Antibody Fv design against a bacterial CdiA-CT RNase A domain protein

The target was a CdiA-CT RNase A domain-containing protein from Streptosporangiaceae, or possibly one domain of it: MPNGILRWEDPAPVKTPTNKEYEPIAAELQKNPNRWAVVAETPDTPEGRRDANRLYNAVKNGYRGFRNDDSGTFQAVTRTITKDGGGKAVLVHVQYVPR

The starting Fv, with VH and VL each numbered sequentially, was: VH: QVQLVQSGAEVKKPGSSVKVSCKASGYTSADYNIHWVRQAPGQGLEWIGYIVFYNGLTEYNQKFKDKATITADESTNTAYMELSSLRSEDTAVYYCARDSVGLPYWGQGTLVTVSS VL: DIQMTQSPSTLSASVGDRVTITCSASSSIDGAHWYQQKPGKAPKLLIYTTDNLQSGVPARFSGSGSGTEFTLTISSLQPDDFATYYCHQTYSEPYTFGQGTKVEVK

Co-folded model of the target and the binder:
């Protein structure tokens, strides 16, 4: 079993991201406080690292449906992993931490 | 308490380079970006770029990609920014800052003066 | 690039005044941050993500806005509040600051 990777995913937005793109994911994280989930996996390429970091920053700043307020905050970390077969990926882990 | 301490002021001639250090201390999580921001005398703040401290990923404002090089040494908790081919318009205070939501932690600033 | 345009550039006010500073983004963003800076000092974060007060910042500071228009309000100006204020966006790279608003003694 790969170490610690757990995915929770709503269907991907169809084609045009909105300011509320991750709102359903944020709601699910709020219902499961203090529990890390993998929200994105990207190839470990320049483009993939930028995409991962864009999501990381959106979570941290409360953008794209991740709202930080008096009741709690979203936290994110990125991790580079080696997949079976030697390829590398970047994971974005997110959790909700209540106050 | 997070503290960022920068290296001291520098006076440089045009055409030379300078490397500014930013040492983090206190309780720090492993996952943070160090940003560099400049402020020319009497002017506003300009974002230069950042480094993701633990994996070395850098992103630059296009305006500075040929001027600044951001690096980090994880073993010493120190980030660096090198400015190359210095010109008089590079005279500014250079800040490092650690993000969280926004930039809550700033170094004291490093004045770099470029004059002949 | 997203430009952040502050208004006014300079504001003269007296202790006790209600002060409002605005920041206009060139395209829609999900939030803005506000900093205070005094001469010779690093900026200090006041408000993050539009309307969240940073720890240790007096309650007379508040923020509001959405989309392209954001405001910083000081409900009753105190002597310690004469400073330059910057808005900042971290929505899209390059991250950008407003040009600053100097609040000075009337």
């Amino acid at each position: 079993m790969p170490n610690g990777i757990l995915r929770w995913e709503d269907p991907a937005p169809v084609k045009t991201p909105t300011n509320k793109e991750y709102e359903p994911i944020a709601a699910e994280l709020q219902k499961n406080p203090n529990r890390w989930a993998v929200v994105a996996e990207t190839p470990d390429t320049p483009e993939g690292r930028r995409d991962a970091n864009r999501l990381y920053n959106a979570v941290k700043n409360g953008y794209r449906g991740f709202r930080n307020d008096d009741s709690g905050t979203f936290q994110a970390v990125t991790r580079t992993i080696t997949k079976d077969g030697g390829g590398k990926a970047v994971l974005v882990h997110v959790q909700y931490v209540p106050r | 308490q997070v503290q960022l301490v920068q290296s001291g002021a520098e006076v440089k001639k045009p055409g030379s380079s300078v490397k500014v250090s930013c040492k983090a201390s206190g309780y720090t999580s492993a996952d943070y970006n160090i940003h560099w921001v400049r402020q020319a005398p009497g002017q506003g703040l300009e974002w230069i770029g950042y480094i993701v401290f633990y994996n070395g990923l850098t992103e630059y404002n296009q305006k500075f990609k040929d001027k600044a090089t951001i690096t980090a040494d994880e073993s010493t908790n120190t980030a660096y920014m090198e400015l190359s081919s210095l010109r008089s318009e590079d005279t500014a205070v250079y800040y490092c800052a650690r993000d969280s939501v926004g930039l809550p932690y700033w170094g004291q600033g490093t004045l770099v003066t470029v004059s002949s | 690039d997203i430009q952040m345009t502050q208004s006014p550039s300079t504001l003269s006010a007296s202790v006790g005044d209600r002060v409002t500073i605005t920041c206009s983004a060139s395209s829609s963003i999900d939030g803005a941050h506000w900093y205070q800076q005094k001469p010779g000092k690093a900026p200090k974060l006041l408000i993050y993500t539009t309307d969240n007060l940073q720890s240790g910042v007096p309650a007379r500071f508040s923020g509001s806005g959405s989309g392209t228009e954001f405001t910083l309000t000081i409900s009753s100006l105190q002597p310690d509040d004469f400073a330059t204020y910057y808005c900042h966006q971290t929505y899209s790279e390059p991250y950008t600051f407003g040009q600053g608003t100097k609040v000075e003694v009337k």

The site combined a helical stretch of the target (Arg49, Arg50, Asn53, Tyr56, Asn57, Lys60, Asn61), a strand (Val77 to Arg79) and loops (Asn19, Tyr63, Arg64). VH faced the helix and strand, while VL reached the loops and the helix end. All structures and outcomes here were predicted computationally, and none was tested by experiment. Each round edited the best design so far, called the parent sequence. Binder residues are marked VH or VL, and unmarked residues are the target's.

Round 1 changed VH aspartate 31 to serine and VL serine 92 to glutamate. The aspartate had rested on Val77 and paired with Arg79, while the serine had no stable contact. Predicted binding improved, and both edits were kept. VH Ser31 hydrogen-bonded to Thr78 and, through its backbone, to Tyr56, and VL Glu92 formed a salt bridge with Arg64. Either gain may have outweighed the loss of the Arg79 pairing and of a bond from VL Tyr95 to Asn57.

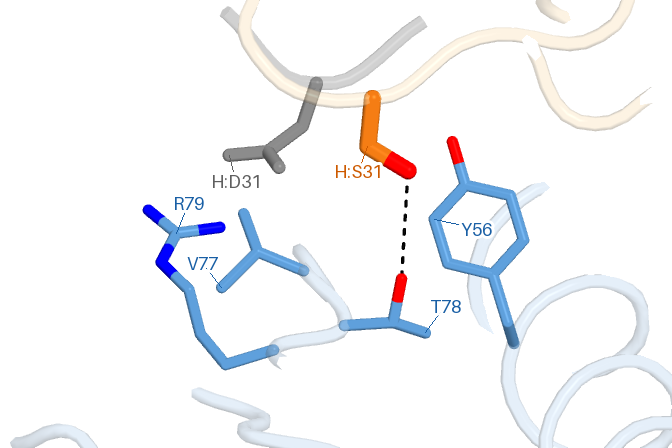
VH aspartate 31 to serine, with the old side chain gray, the new one orange, and target Tyr56, Val77, Thr78 and Arg79 blue. Throughout, dashed lines are the polar contacts of just the one model drawn; the discussion ignores those that don't recur across predictions.

Round 2 took VH alanine 30 to glutamate and VH serine 100 to aspartate. The alanine had no regular partner, and the serine only grazed Lys60 and Asn61. Predicted binding was essentially unchanged, so the parent sequence stayed. VH Glu30 gained a salt bridge to Arg79 without evident net benefit, and VH Asp100 remained peripheral.

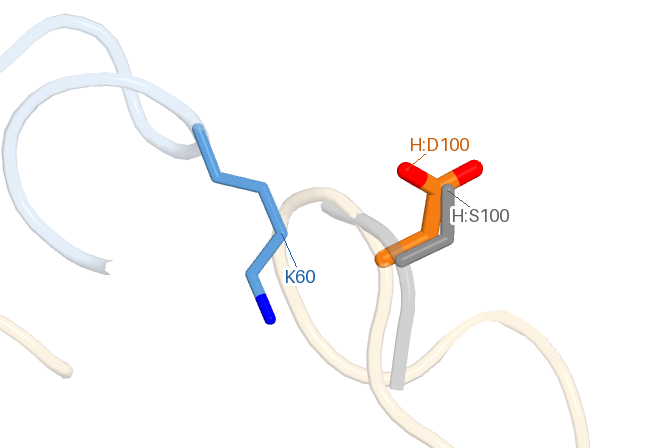
VH serine 100 to aspartate, beside Lys60.

Round 3 paired the same VH serine 100 to aspartate edit with VH aspartate 99 to serine, replacing the salt-bridge partner of Lys60. The variant scored below the parent sequence and could not be placed reliably. Moving the acid along by one position apparently did not compensate in this background.

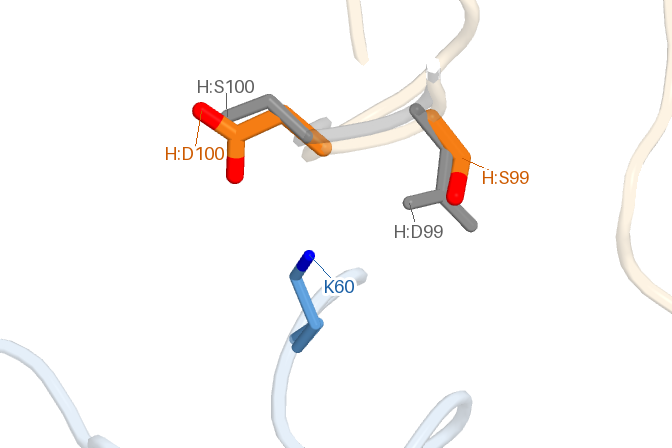
VH aspartate 99 to serine and serine 100 to aspartate, with Lys60.

Round 4 changed VH serine 31 to glycine, leucine 57 to lysine and serine 100 to asparagine. These had, respectively, bonded to Tyr56 and Thr78, leaned on Arg49, and brushed Lys60 and Asn61. Predicted binding was greatly reduced, with no dependable pose. A lysine near target arginines and the missing hydroxyl at VH 31 were both plausible causes.

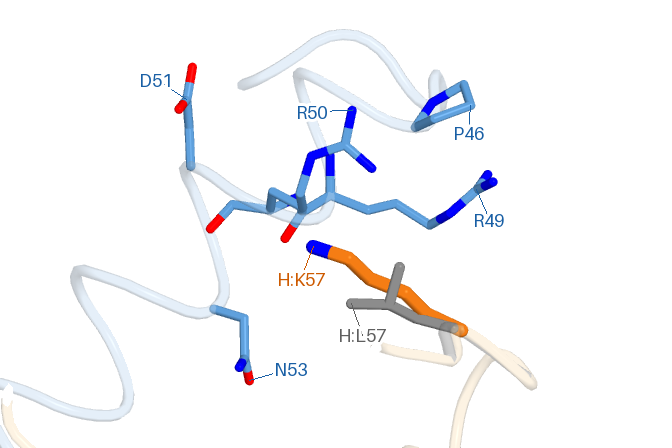
VH leucine 57 to lysine, overlaid on the parent pose near Arg49, Arg50 and Asn53.

Round 5 tried VH alanine 30 to phenylalanine, VH serine 100 to glutamine and VL tyrosine 91 to phenylalanine. Only the tyrosine had been well engaged, bonding to Asn19, lying against Tyr63 and Arg64, and holding Arg64 through its backbone. The variant scored about level and was not kept. VH Phe30 met Val77, VH Gln100 stayed marginal, and VL Phe91 lost only the Asn19 bond, suggesting that the hydroxyl was dispensable here.

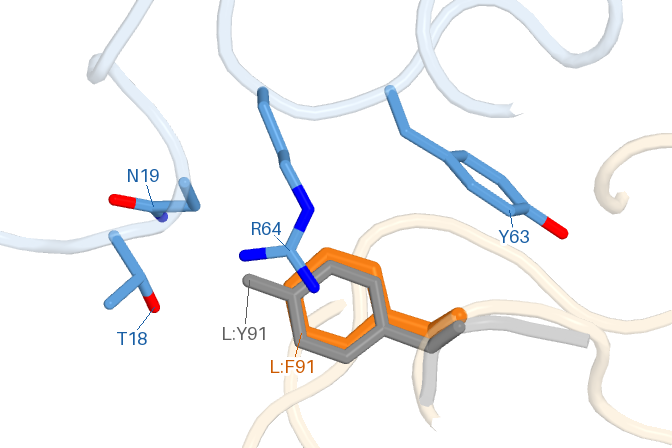
VL tyrosine 91 to phenylalanine, among Thr18, Asn19, Tyr63 and Arg64.

Round 6 repeated VL tyrosine 91 to phenylalanine, adding VH tyrosine 32 to methionine and VH aspartate 99 to leucine. VH Tyr32 had no lasting target contact, whereas VH Asp99 paired with Lys60. This scored far below the parent sequence, and its placement was uncertain. Given round 5, the VH edits were the likelier cause, perhaps by leaving Lys60 against a hydrophobic group or disturbing the first VH loop.

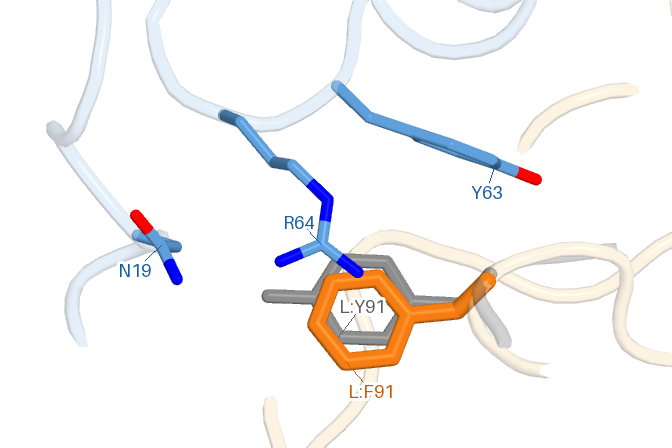
VL tyrosine 91 to phenylalanine, overlaid on the parent pose with Asn19, Tyr63 and Arg64.

In round 7, VH tyrosine 32 to leucine accompanied VL glycine 31 to tyrosine. Of the old residues, only the glycine had lightly touched the target, at Tyr63. Predicted binding fell sharply, and no clear pose emerged. A ring may not have fitted in the glycine's space, though the VH edit could also have been responsible.

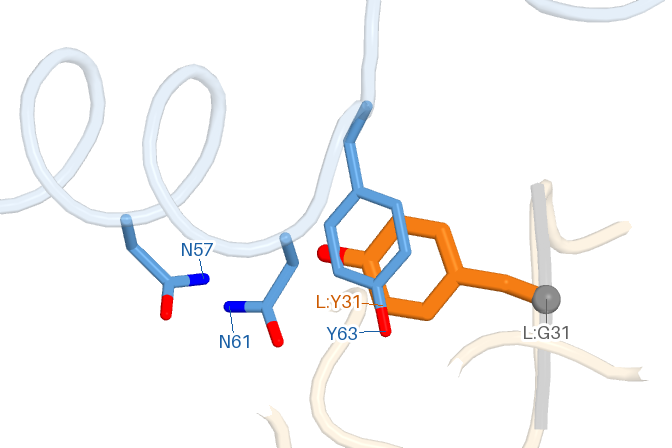
VL glycine 31 to tyrosine, overlaid on the parent pose with Asn57, Asn61 and Tyr63.

Round 8 combined VH tyrosine 32 to leucine with VL aspartate 30 to leucine. The aspartate had lain against Thr18 and Tyr63 and bonded to the backbones of Asn19 and Arg64. The pair scored far below the parent sequence, without a reliable pose. A leucine side chain cannot make those bonds, a likely cost, although the VH edit again confounded the result.

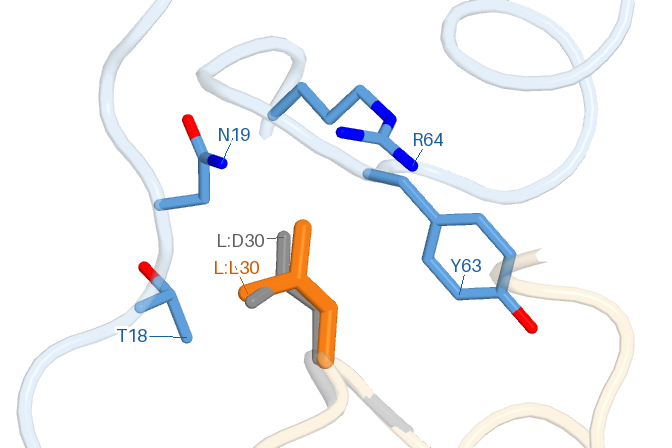
VL aspartate 30 to leucine, overlaid on the parent pose with Thr18, Asn19, Tyr63 and Arg64.

Round 9 changed VL threonine 90 to asparagine and VH serine 100 to aspartate. The threonine had bonded to Tyr63 and, by its backbone, to Asn57, while the serine skimmed Lys60 and Asn61. Predicted binding improved greatly, and this became the parent sequence. VL Asn90 kept both bonds, settled against Tyr63 and added a hydrogen bond to Asn61, as did the backbone of VH Gly102. Since VH Asp100 still made little contact, this network around the new amide seemed the likelier explanation, though neither edit was tested alone.

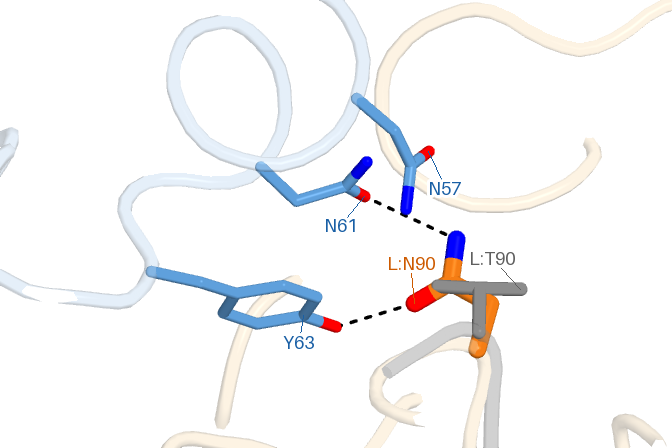
VL threonine 90 to asparagine, with Asn57, Asn61 and Tyr63.

Round 10 took VL asparagine 90 to aspartate, within that network, and VH aspartate 99 to serine, at the Lys60 salt bridge. Predicted binding was reduced. VL Asp90 held only Tyr63, VH Gly102 lost Asn61, and VH Ser99 scarcely reached Lys60, although VH Leu57 gained contact with Asn53. Unlike an amide, a carboxylate cannot donate a hydrogen bond, which may have undone the network.

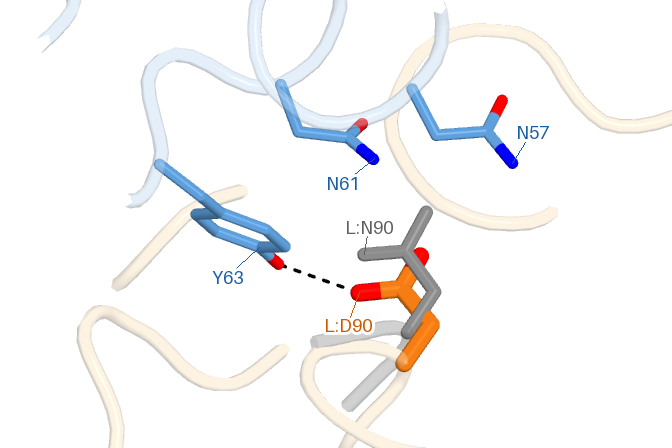
VL asparagine 90 to aspartate, with Asn57, Asn61 and Tyr63.

Round 11 changed VH leucine 57 to tyrosine, at the Arg49 contact, and VL tyrosine 91 to tryptophan, against Asn19, Tyr63 and Arg64. It scored below the parent sequence. VH Tyr57 spread over Pro46, Arg49 and Arg50, but VH Asn55 lost Arg49, and VL Trp91 kept its neighbours without the hydrogen bonds. The larger rings apparently did not repay those losses.

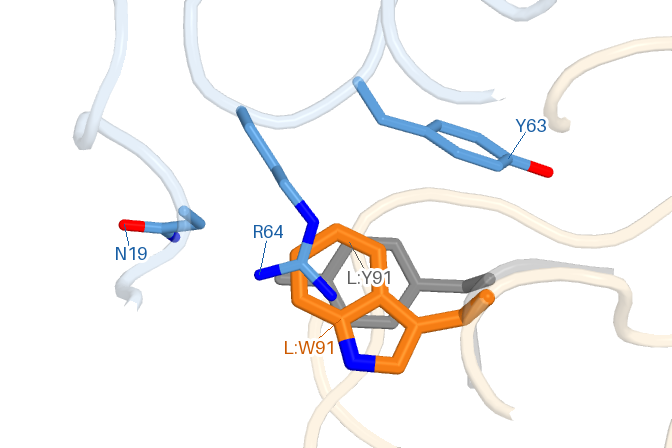
VL tyrosine 91 to tryptophan, with Asn19, Tyr63 and Arg64.

Round 12 introduced VH aspartate 100 to arginine, VH valine 101 to isoleucine and VL tyrosine 91 to leucine. The aspartate had grazed Lys60 and Asn61, the valine rested on Asn61, and the tyrosine held the target loops. Predicted binding was much reduced. VH Ile101 added contact with Lys60, but VL Leu91 made no bonds to Asn19 or Arg64, and VL Thr49 lost its bond to the Asn61 backbone. VH Arg100 hardly touched the target, yet its charge near Lys60 may have added to the cost.

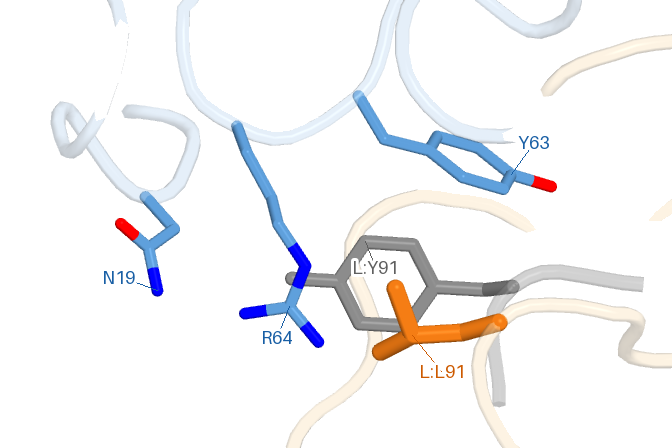
VL tyrosine 91 to leucine, with Asn19, Tyr63 and Arg64.

Round 13 changed VL glycine 31 to alanine, at the edge of Tyr63, and VL asparagine 90 to arginine, replacing the partner of Asn57, Asn61 and Tyr63. The result scored far below the parent sequence and had no trustworthy pose. Crowding around Tyr63 from either larger residue was a reasonable guess.

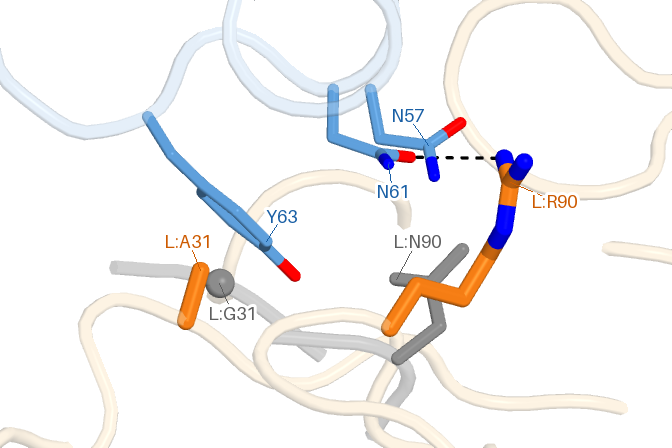
VL asparagine 90 to arginine and glycine 31 to alanine, with Asn57, Asn61 and Tyr63.

Round 14 tried VH aspartate 100 to glycine, VL asparagine 90 to tryptophan and VL tyrosine 91 to aspartate. The first had been peripheral, while the VL pair bonded to Asn19, Asn57, Asn61, Tyr63 and Arg64. Predicted binding dropped steeply. VL Trp90 covered Asn57, Asn61 and Tyr63 without hydrogen bonds, and VL Asp91 touched only Tyr63. Contacts shifted in both chains, with the gains probably too small to replace the lost polar network.

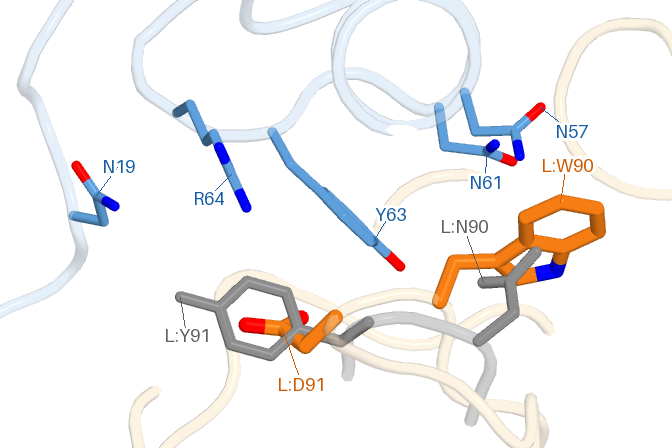
VL asparagine 90 to tryptophan and tyrosine 91 to aspartate, with Asn19, Asn57, Asn61, Tyr63 and Arg64.

Round 15 combined VH alanine 30 to glutamate with VL asparagine 90 to aspartate. The alanine had just reached Arg79, and the asparagine held Asn57, Asn61 and Tyr63. The variant scored below the parent sequence. VH Glu30 paired with Arg79, but VL Asp90 again kept only Tyr63, and Asn61 also lost VH Val101, VH Gly102 and VL Thr49. As in round 10, the missing amide was the likely cause.

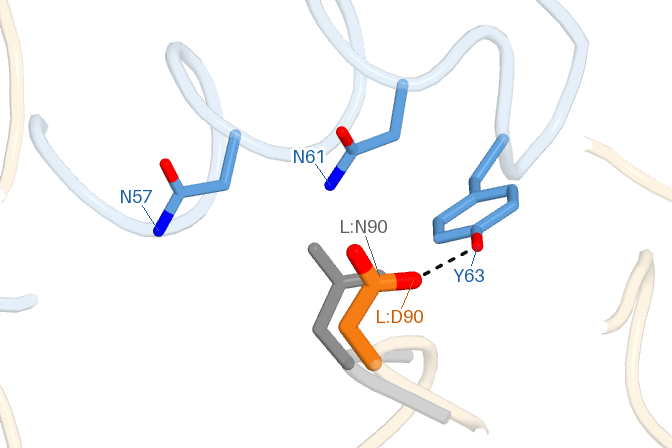
VL asparagine 90 to aspartate, beside Asn57, Asn61 and Tyr63.

Round 16 changed VH alanine 30 to glutamate, tyrosine 32 to alanine and aspartate 99 to serine. The alanine had brushed Arg79, the tyrosine lacked a stable partner, and the aspartate paired with Lys60. Predicted binding improved, and all three edits were kept. VH Glu30 bridged to Arg79, while VH Ala32 and VH Ser99 lightly touched Tyr56 and Asn57, respectively. VH Asn33 gained a bond to Asn57, the VH Asn55 backbone bonded to Arg49, and VH Leu57 met Asn53, although backbone bonds from VH Ser31 to Tyr56 and VL Asn90 to Asn57 disappeared. VH Asp100 now paired with Lys60. The smaller side chains may have let VH settle differently, but no single edit could be credited.

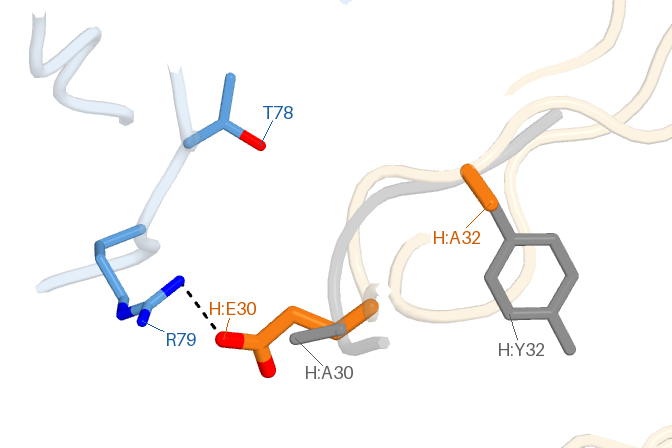
VH alanine 30 to glutamate and tyrosine 32 to alanine, with Thr78 and Arg79.

The best design carried the edits of rounds 1, 9 and 16, had a confidently predicted interface, and scored far above the start: VH: QVQLVQSGAEVKKPGSSVKVSCKASGYTSESANIHWVRQAPGQGLEWIGYIVFYNGLTEYNQKFKDKATITADESTNTAYMELSSLRSEDTAVYYCARSDVGLPYWGQGTLVTVSS VL: DIQMTQSPSTLSASVGDRVTITCSASSSIDGAHWYQQKPGKAPKLLIYTTDNLQSGVPARFSGSGSGTEFTLTISSLQPDDFATYYCHQNYEEPYTFGQGTKVEVK

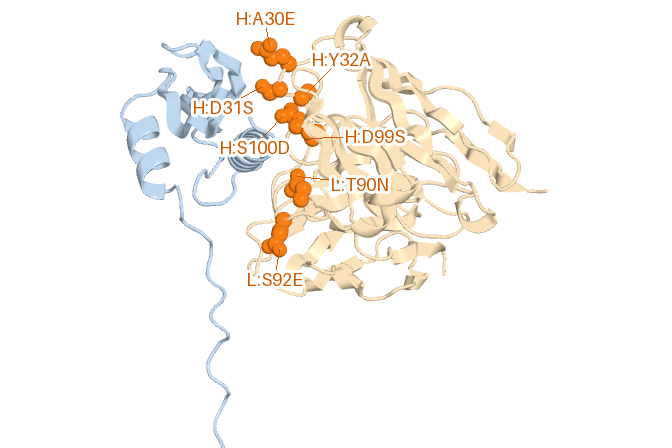
The final complex, with the target pale blue, the binder pale orange and side chains that differ from the start as orange spheres.

Overall, the predictions favored acidic side chains facing this basic site, around a compact hydrogen-bonding centre. In the best design, VH Glu30, VH Glu59, VH Asp100 and VL Glu93 paired with Arg79, Arg50, Lys60 and Arg54, respectively, whereas the VL Glu92 bridge did not persist. At the centre, the preferred residue at VL 90 was a neutral amide, bonding to Asn61 and Tyr63 alongside VL His33. The target loops were best served by aspartate at VL 30 and tyrosine, or perhaps phenylalanine, at VL 91. Hydroxyl-bearing VH Ser31 and VH Tyr54 met Thr78, and VH Leu57 lay along the helix.

The predictions disfavored variants with charge or bulk at VL 90, anything larger than glycine at VL 31, tryptophan or nonaromatic residues at VL 91, leucine at VL 30 or VH 99, leucine or methionine at VH 32, or positive charge at VH 57 or VH 100. Because every round combined edits, each of these preferences remained an inference.